Engineer: What is the target?

Analyst: A protein from Bacillaceae containing a PucR C-terminal helix-turn-helix domain; our sequence may be just one domain of it. The site is mostly helical, with adjoining loops.

Engineer: The target sequence is MNVVFHRFRQKGFALFEELGAYTILHHLDNKEAVEFFIKRHLEPLLNYSEGKSMDLFHTLRVFLYNNGNIKNSAEELFIHRSSLLYRLEKIESLLEIDLNDADHRFNMMMAYKLYDLYYSKTTERI

The starting binder, a nanobody, is QVQLVESGGGLVQAEGSLRLSCLVSGDELSNGLVGWYRQAPGKQREFVARIWASGSTDYADSVRGRFTISKDNSKKTLYLQMGSLQPEDTAVYYCRLFDRDYYWGQGTQVTVSS

In silico complex, binder last:
């Protein structure tokens, strides 16, 4: 997900202040440091590929961007709550993290923000 | 709307070599994170190799030293040079682009006979 500047008032438009961390992150020019950070935190999910229907990299991204809300995340992924809980347990095991830990969540969110900023050629969103 | 087309698979004798290609439509190869995965019959799909936009590479332990991933941005092509092939390398090989939409190719079969 690229840094997004929404100008339309009807869509809950992004003001400069609403861009948050992107106001800082888009100044990072060192691709190797960005890649190292993403790899350090997300490499097991980048390697994981058990079946085409269980994309753990995307699952964690949706969960974090929904602020850890199980219901909203399962709805966005079009899966049952029990399937999401199973995936989250697998994610925690692969990454050796606790998704309820604030520092772990921060690092994961940062990794996805950097990934979306530099490697996702997608529609702008905030 | 990115399309990934693998080619170069085939039958090869043990200790042989093969080069796989993945044509990436659009401009995603230059800046994207791309890699190769494989799935042997009755096995889970597994990571093989990955190349970052910077040119940095990652390899699974099982292929390190035998396989080399590379890309040619001008030809929009990702490569996997496979050397010292063994029967255990027999699999369908898939190209993958890590993007918002999670693109996979259709796969190319590699068969290594003893």
């Amino acid at each position: 997900m690229n840094v997004v500047f929404h100008r339309f008032r009807q869509k809950g438009f992004a003001l400069f202040e609403e861009l948050g961390a992107y106001t800082i992150l888009h100044h990072l020019d060192n691709k190797e440091a960005v890649e190292f950070f993403i790899k350090r935190h997300l490499e097991p999910l980048l390697n994981y590929s058990e079946g085409k229907s269980m994309d753990l990299f995307h699952t964690l991204r949706v969960f974090l961007y929904n602020n850890g809300n199980i219901k909203n995340s399962a709805e966005e992924l079009f899966i049952h709550r029990s399937s999401l809980l199973y995936r989250l347990e697998k994610i925690e095991s692969l990454l050796e993290i606790d998704l309820n830990d604030a520092d772990h969540r921060f690092n994961m969110m940062m990794a996805y923000k950097l990934y979306d900023l530099y490697y996702s050629k997608t529609t702008e969103r905030i | 709307q990115v399309q990934l087309v693998e080619s170069g698979g085939g039958l090869v004798q043990a200790e042989g070599s093969l080069r796989l290609s993945c044509l990436v439509s659009g401009d995603e190869l230059s800046n994207g994170l791309v890699g190769w995965y494989r799935q042997a019959p009755g096995k889970q799909r597994e990571f093989v190799a990955r190349i970052w936009a910077s040119g940095s590479t990652d390899y699974a332990d099982s292929v390190r030293g035998r396989f080399t991933i590379s890309k040619d941005n001008s030809k929009k092509t990702l490569y996997l040079q496979m050397g010292s092939l063994q029967p255990e390398d027999t699999a369908v090989y898939y190209c993958r682009l890590f993007d918002r939409d999670y693109y996979w190719g259709q796969g190319t079969q590699v068969t290594v006979s003893s």

How should I read what follows?

Analyst: All structures and binding outcomes here come from computation, not measurement. Numbering runs sequentially along each chain, not by an antibody scheme. Mutations are always in the binder, and each design is compared with the incumbent, the best so far.

Engineer: Suppose we introduce Ala53Leu and Asp99Ser. Ala53 in CDR2 rests on target Tyr119, and Asp99 in CDR3 hydrogen-bonds to the target's Lys121 backbone. What happens to binding?

Analyst: It is predicted to improve, making this the incumbent. Leu53 keeps the packing and adds backbone hydrogen bonds to target Glu35 and Tyr119, while Ser99 only grazes target Tyr115. CDR2 may be better seated, but neither mutation can be credited separately.

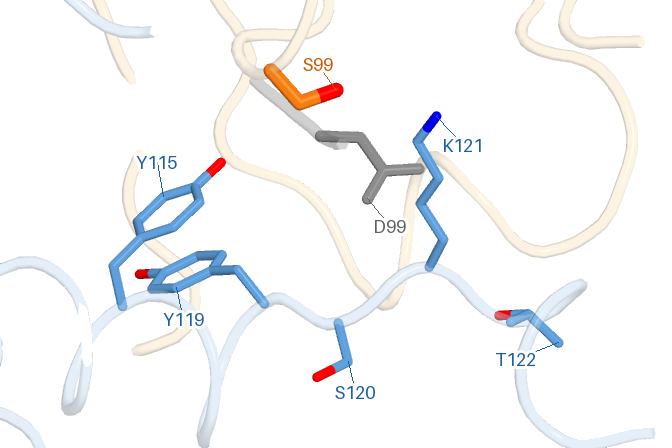
Asp99Ser near target Tyr115 and Lys121, with the old side chain gray, the new one orange and target residues blue. The close-ups each come from a single predicted structure, whose polar contacts are dashed; some don't hold up in repeat predictions, and the text doesn't count them.

Engineer: Asn31 in CDR1 brushes target Tyr118, Tyr119 and Thr122. Is Asn31Thr an upgrade or a downgrade?

Analyst: Neither, by prediction, so Asn31 stays. Threonine makes similarly faint contact, probably too peripheral to matter.

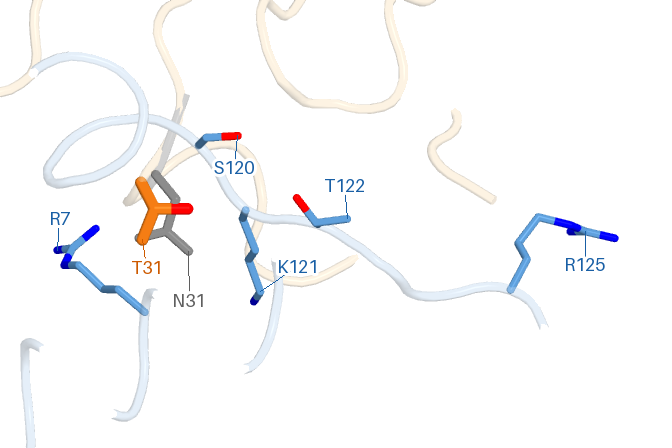
Asn31Thr near target Ser120, Lys121 and Thr122.

Engineer: Also in CDR1, Asp27 has no steady contact and Glu28 skims target Thr122. Are Asp27Tyr and Glu28Asn worth it?

Analyst: Not for binding; no change is expected, and the incumbent stands. Tyr27 hydrogen-bonds to the target backbone at Tyr119 and Lys121 and packs against Thr123, which Asn28 grazes. Contacts near the target's possibly flexible tail may be worth little.

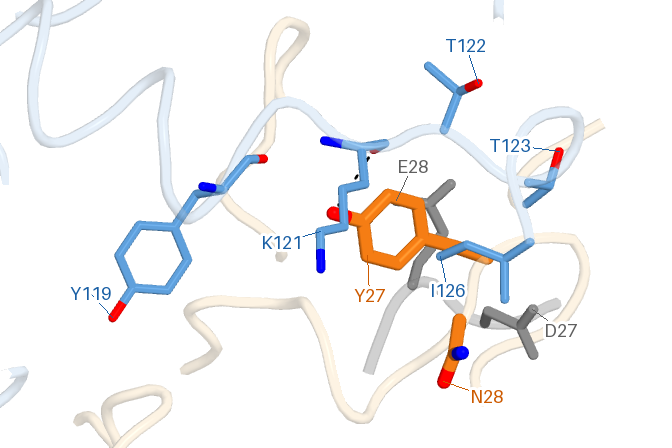
Asp27Tyr and Glu28Asn near target Tyr119, Lys121 and Thr123.

Engineer: Tyr102 in CDR3 has no steady contact in the incumbent. What would Tyr102Ser do?

Analyst: Predicted binding improves, and Ser102 is carried forward. It hydrogen-bonds to target Asp55, and binder Arg100 gains a backbone hydrogen bond to target Arg61. A short hydroxyl side chain probably meets the carboxylate more easily than a bulky ring does.

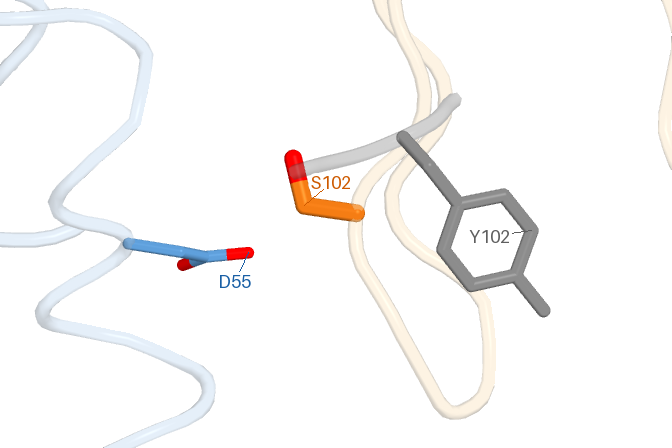
Tyr102Ser beside target Asp55, with the old binder laid onto the new pose.

Engineer: Gly32 in CDR1 lightly touches target Tyr119. Is Gly32Ile a step up or down?

Analyst: A large step down in the prediction, so glycine stays. Isoleucine adds no real contact, binder Leu33 loses its packing on target Tyr119, and binder Arg50 trades its hydrogen bond to the target's Leu46 backbone for a salt bridge with Glu43. A branched side chain may distort the loop.

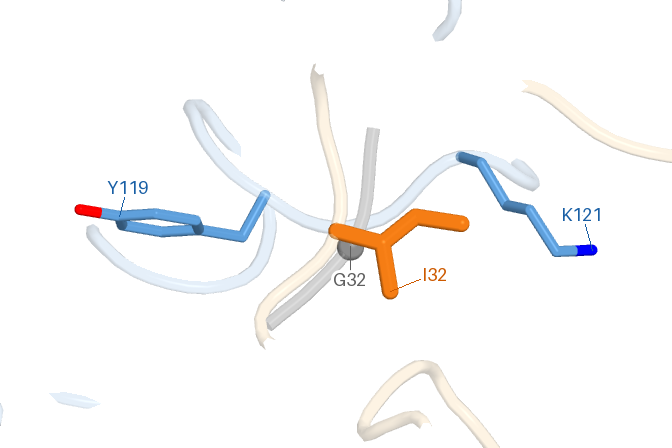
Gly32Ile near target Tyr119 and Lys121.

Engineer: Leu53 packs against target Tyr119 and makes those backbone bonds. Is Leu53Phe worthwhile?

Analyst: No change in binding is expected, so leucine remains. The ring keeps those contacts and also reaches target Lys31 and Tyr118. Perhaps the backbone bonds matter more than side-chain size.

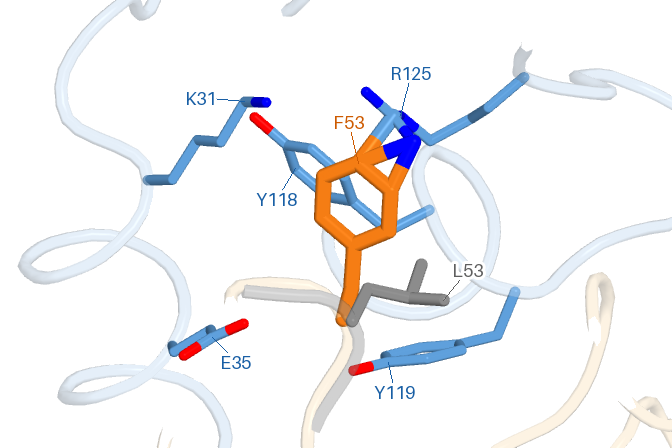
Leu53Phe among target Lys31, Glu35, Tyr118 and Tyr119.

Engineer: Phe98 in CDR3 lies against target Leu46 and Phe57, its backbone bonded to target Tyr115. Suppose we make Phe98Leu?

Analyst: Probably little change in predicted binding, and Phe98 is kept. Leucine holds the backbone bond and packs on target Phe57 and Tyr115, giving up Leu46. This hydrophobic patch seems to accept either nonpolar shape.

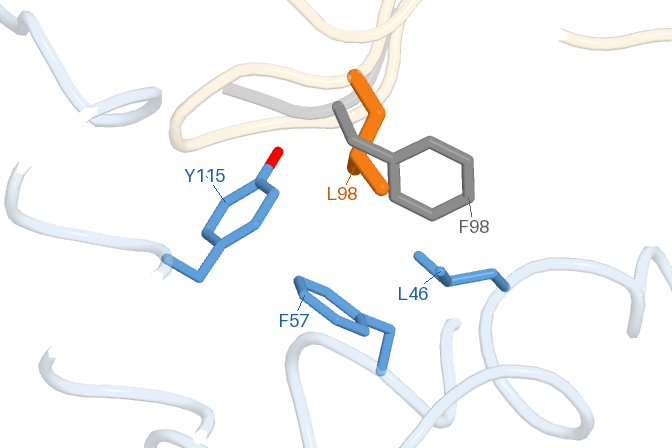
Phe98Leu among target Leu46, Phe57 and Tyr115.

Engineer: Ser56 in CDR2 grazes target Glu32 and Glu35. Arg96 in CDR3 forms a salt bridge with target Asp55 and hydrogen-bonds to the target's Tyr48 backbone. Are Ser56Lys and Arg96Gln together an upgrade or a downgrade?

Analyst: A severe predicted downgrade, and both are dropped. No reliable bound arrangement emerges. Neutral glutamine cannot make the salt bridge, a plausible cause, though Lys56 may share the blame.

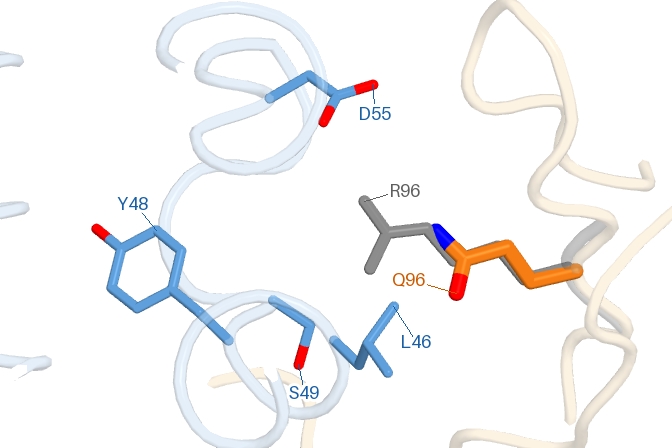
Arg96Gln near target Tyr48 and Asp55, with the variant laid onto the earlier design's pose.

Engineer: Arg50 in CDR2 packs on target Leu46 and hydrogen-bonds to its backbone and to target Asn47. Is Arg50Lys worth pairing with Arg96Leu, at the residue that bridges to target Asp55?

Analyst: Probably not; binding is predicted to fall sharply, with no convincing placement, so both arginines stay. Lysine keeps the charge but lacks arginine's spread of hydrogen-bond donors, and leucine offers neither. Either loss could be responsible.

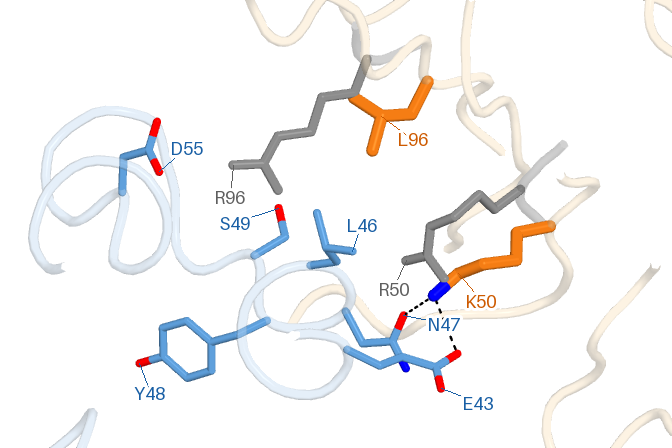
Arg50Lys and Arg96Leu near target Leu46, Asn47, Tyr48 and Asp55.

Engineer: Suppose we combine Phe98Tyr, on the target's Leu46 and Phe57 patch, with Ser102Arg, where serine hydrogen-bonds to target Asp55. What happens?

Analyst: Modelled binding weakens greatly, and the incumbent holds. Tyr98 loses target Phe57, and Arg102 lies against Asp55 without forming a salt bridge. Binder Arg50 and Arg96 also lose their bonds to the target backbone. An ill-placed hydroxyl or an oversized arginine could have shifted the interface.

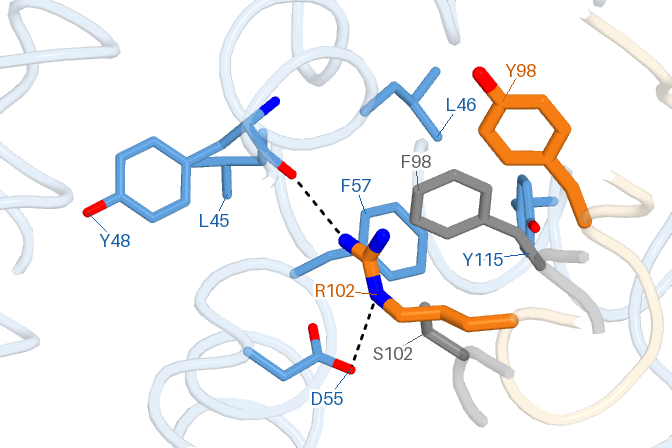
Phe98Tyr and Ser102Arg near target Leu46, Asp55 and Phe57.

Engineer: Back at Gly32, with its faint touch on target Tyr119, is Gly32Val an upgrade or a downgrade?

Analyst: A predicted downgrade, milder than isoleucine, and it is discarded. Valine only skims the target, while binder Arg50 and Ser99 lose hydrogen bonds to target Leu46 and Tyr115. Both results suggest the loop needs glycine's compactness or flexibility.

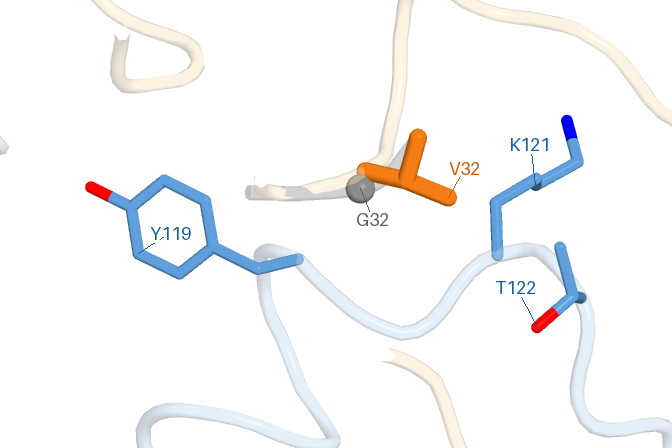
Gly32Val near target Tyr119, Lys121 and Thr122.

Engineer: Trp52 in CDR2 spans target Glu35, Ile38, Lys39, Leu46 and Tyr119, while Phe98 covers target Leu46 and Phe57. Are Trp52Met and Phe98Trp worth making?

Analyst: Probably not; a steep loss is predicted, with no dependable complex, so neither is kept. Methionine may not replace the broad ring, and tryptophan may crowd position 98. Their effects cannot be separated.

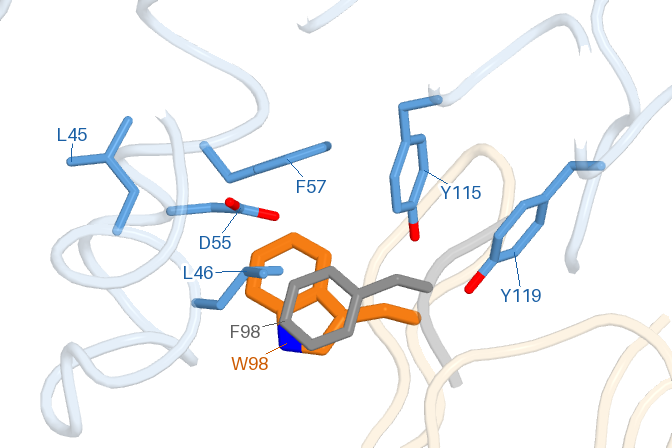
Phe98Trp near target Leu46, Phe57 and Tyr115.

Engineer: Suppose Asn31Thr comes with Arg100Tyr. Asn31 brushes target Tyr118 through Lys121, and the backbone of Arg100 in CDR3 bonds to target Arg61 and Ser120. What happens to binding?

Analyst: It is expected to improve, and both mutations enter the incumbent. Tyr100 packs against target His58, Arg61 and Ser120, keeping the backbone bond to Arg61. Thr31 remains marginal and changed little alone earlier, so position 100 is the likelier source. Tyrosine adds packing and removes a positive charge near the target's arginine.

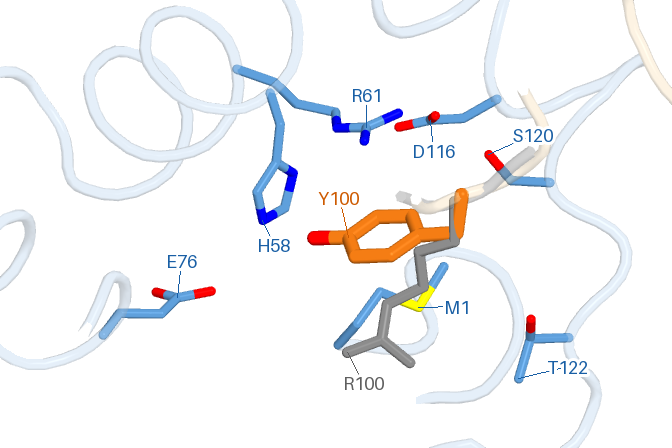
Arg100Tyr among target His58, Arg61 and Ser120.

Engineer: Arg50 holds target Leu46 and Asn47, and Phe98 sits on target Leu46 and Phe57. Is Arg50Asp with Phe98Tyr a step up or down?

Analyst: Far down, by prediction, with no credible binding pose; the incumbent stays. Aspartate cannot donate arginine's hydrogen bonds and may be repelled by target Glu43. Tyr98 also appeared in an earlier losing pair, so both are suspect.

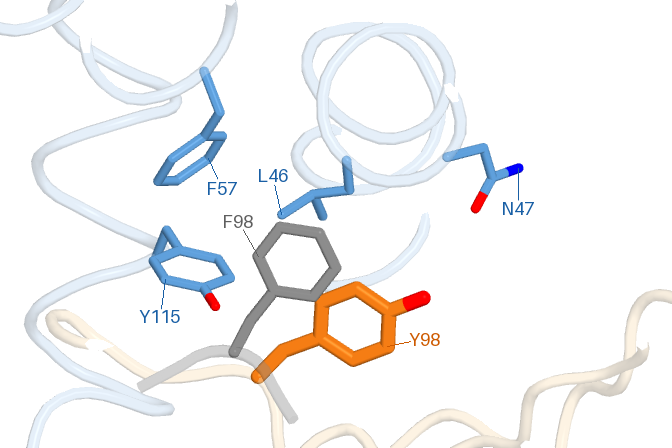
Phe98Tyr near target Leu46, Phe57 and Tyr115.

Engineer: Leu33 in CDR1 packs against target Leu46 and Tyr119, and Ser99's backbone now bonds to target Tyr115. Are Leu33Asn and Ser99Tyr worth it?

Analyst: Probably not; predicted binding drops heavily and the pose becomes uncertain, so both are left out. Asparagine may be too polar for that hydrophobic contact, or tyrosine too bulky at 99.

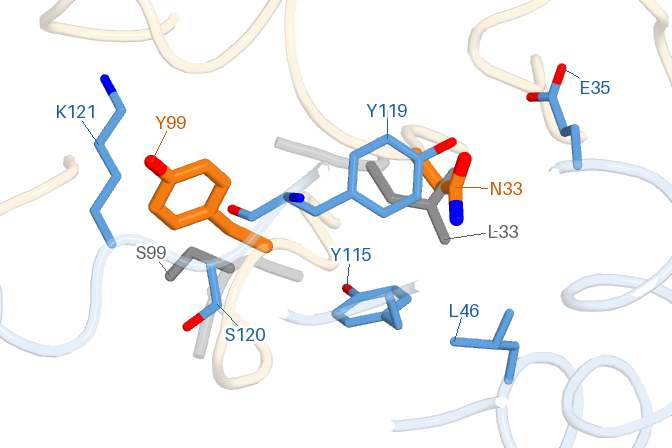
Leu33Asn and Ser99Tyr near target Leu46, Tyr115 and Tyr119.

Engineer: Suppose we make Leu53Asn and Tyr100Asn. Leu53 contacts target Glu35 and Tyr119, and Tyr100 lies on target His58, Arg61 and Ser120. What then?

Analyst: Little change is predicted, so the incumbent stands. Asn53 preserves leucine's contacts, while Asn100 hydrogen-bonds to target Ser120 and the Lys121 backbone. Polar bonds may compensate for the lost packing, so a ring at 100 seems optional.

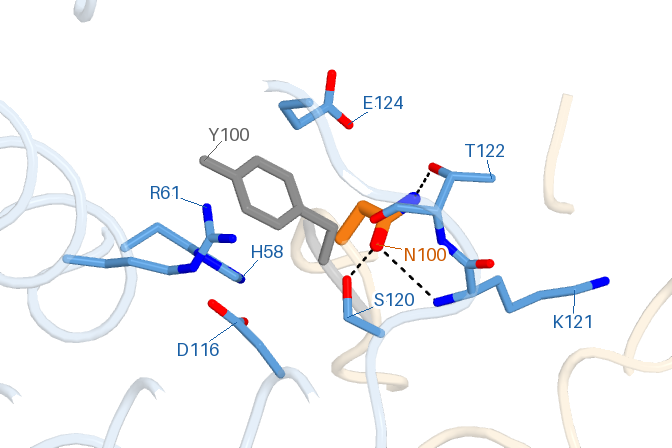
Tyr100Asn near target Arg61, Ser120 and Lys121.

Engineer: Which design is best overall?

Analyst: The one carrying Asn31Thr, Ala53Leu, Asp99Ser, Arg100Tyr and Tyr102Ser. It is predicted to bind far better than the start, with moderate confidence in its interface.

Its sequence is QVQLVESGGGLVQAEGSLRLSCLVSGDELSTGLVGWYRQAPGKQREFVARIWLSGSTDYADSVRGRFTISKDNSKKTLYLQMGSLQPEDTAVYYCRLFSYDSYWGQGTQVTVSS

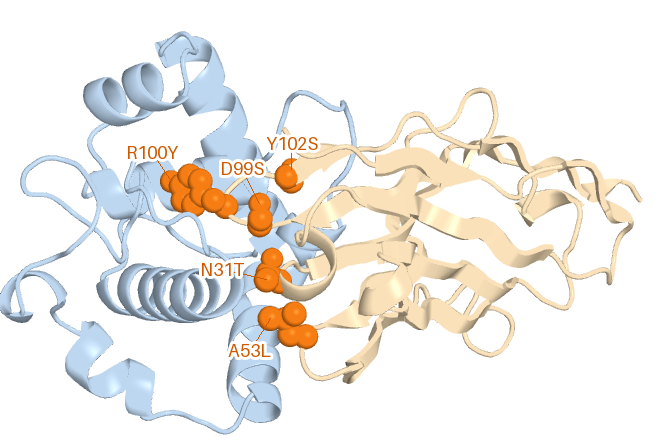
The whole final complex, with the target pale blue, the binder pale orange and side chains that differ from the start as orange spheres.

Engineer: So what does this target want from a binder?

Analyst: The predictions favor hydrophobic cover for target Leu46, Phe57 and Tyr119, supplied by binder Leu33, Trp52 and phenylalanine or leucine at 98. Around that, they favor Arg50 bonding to target Leu46 and Asn47, with Arg96 and a small Ser102 meeting target Asp55. Support for Leu33, Trp52 and the arginines rests on contacts and paired mutations. Framework Tyr37, Arg45 and Phe47, never varied, contact the target from Leu46 to Ser49.

Binder position 53 accepts leucine, phenylalanine or asparagine, each keeping the backbone bonds, and neutral tyrosine or asparagine appears to suit 100. The tested changes at 27, 28 and 31 offer little. The predictions argue against branched side chains at Gly32 and, less certainly, against replacing Arg50 or Arg96, making 33 polar, or enlarging 98, 99 or 102.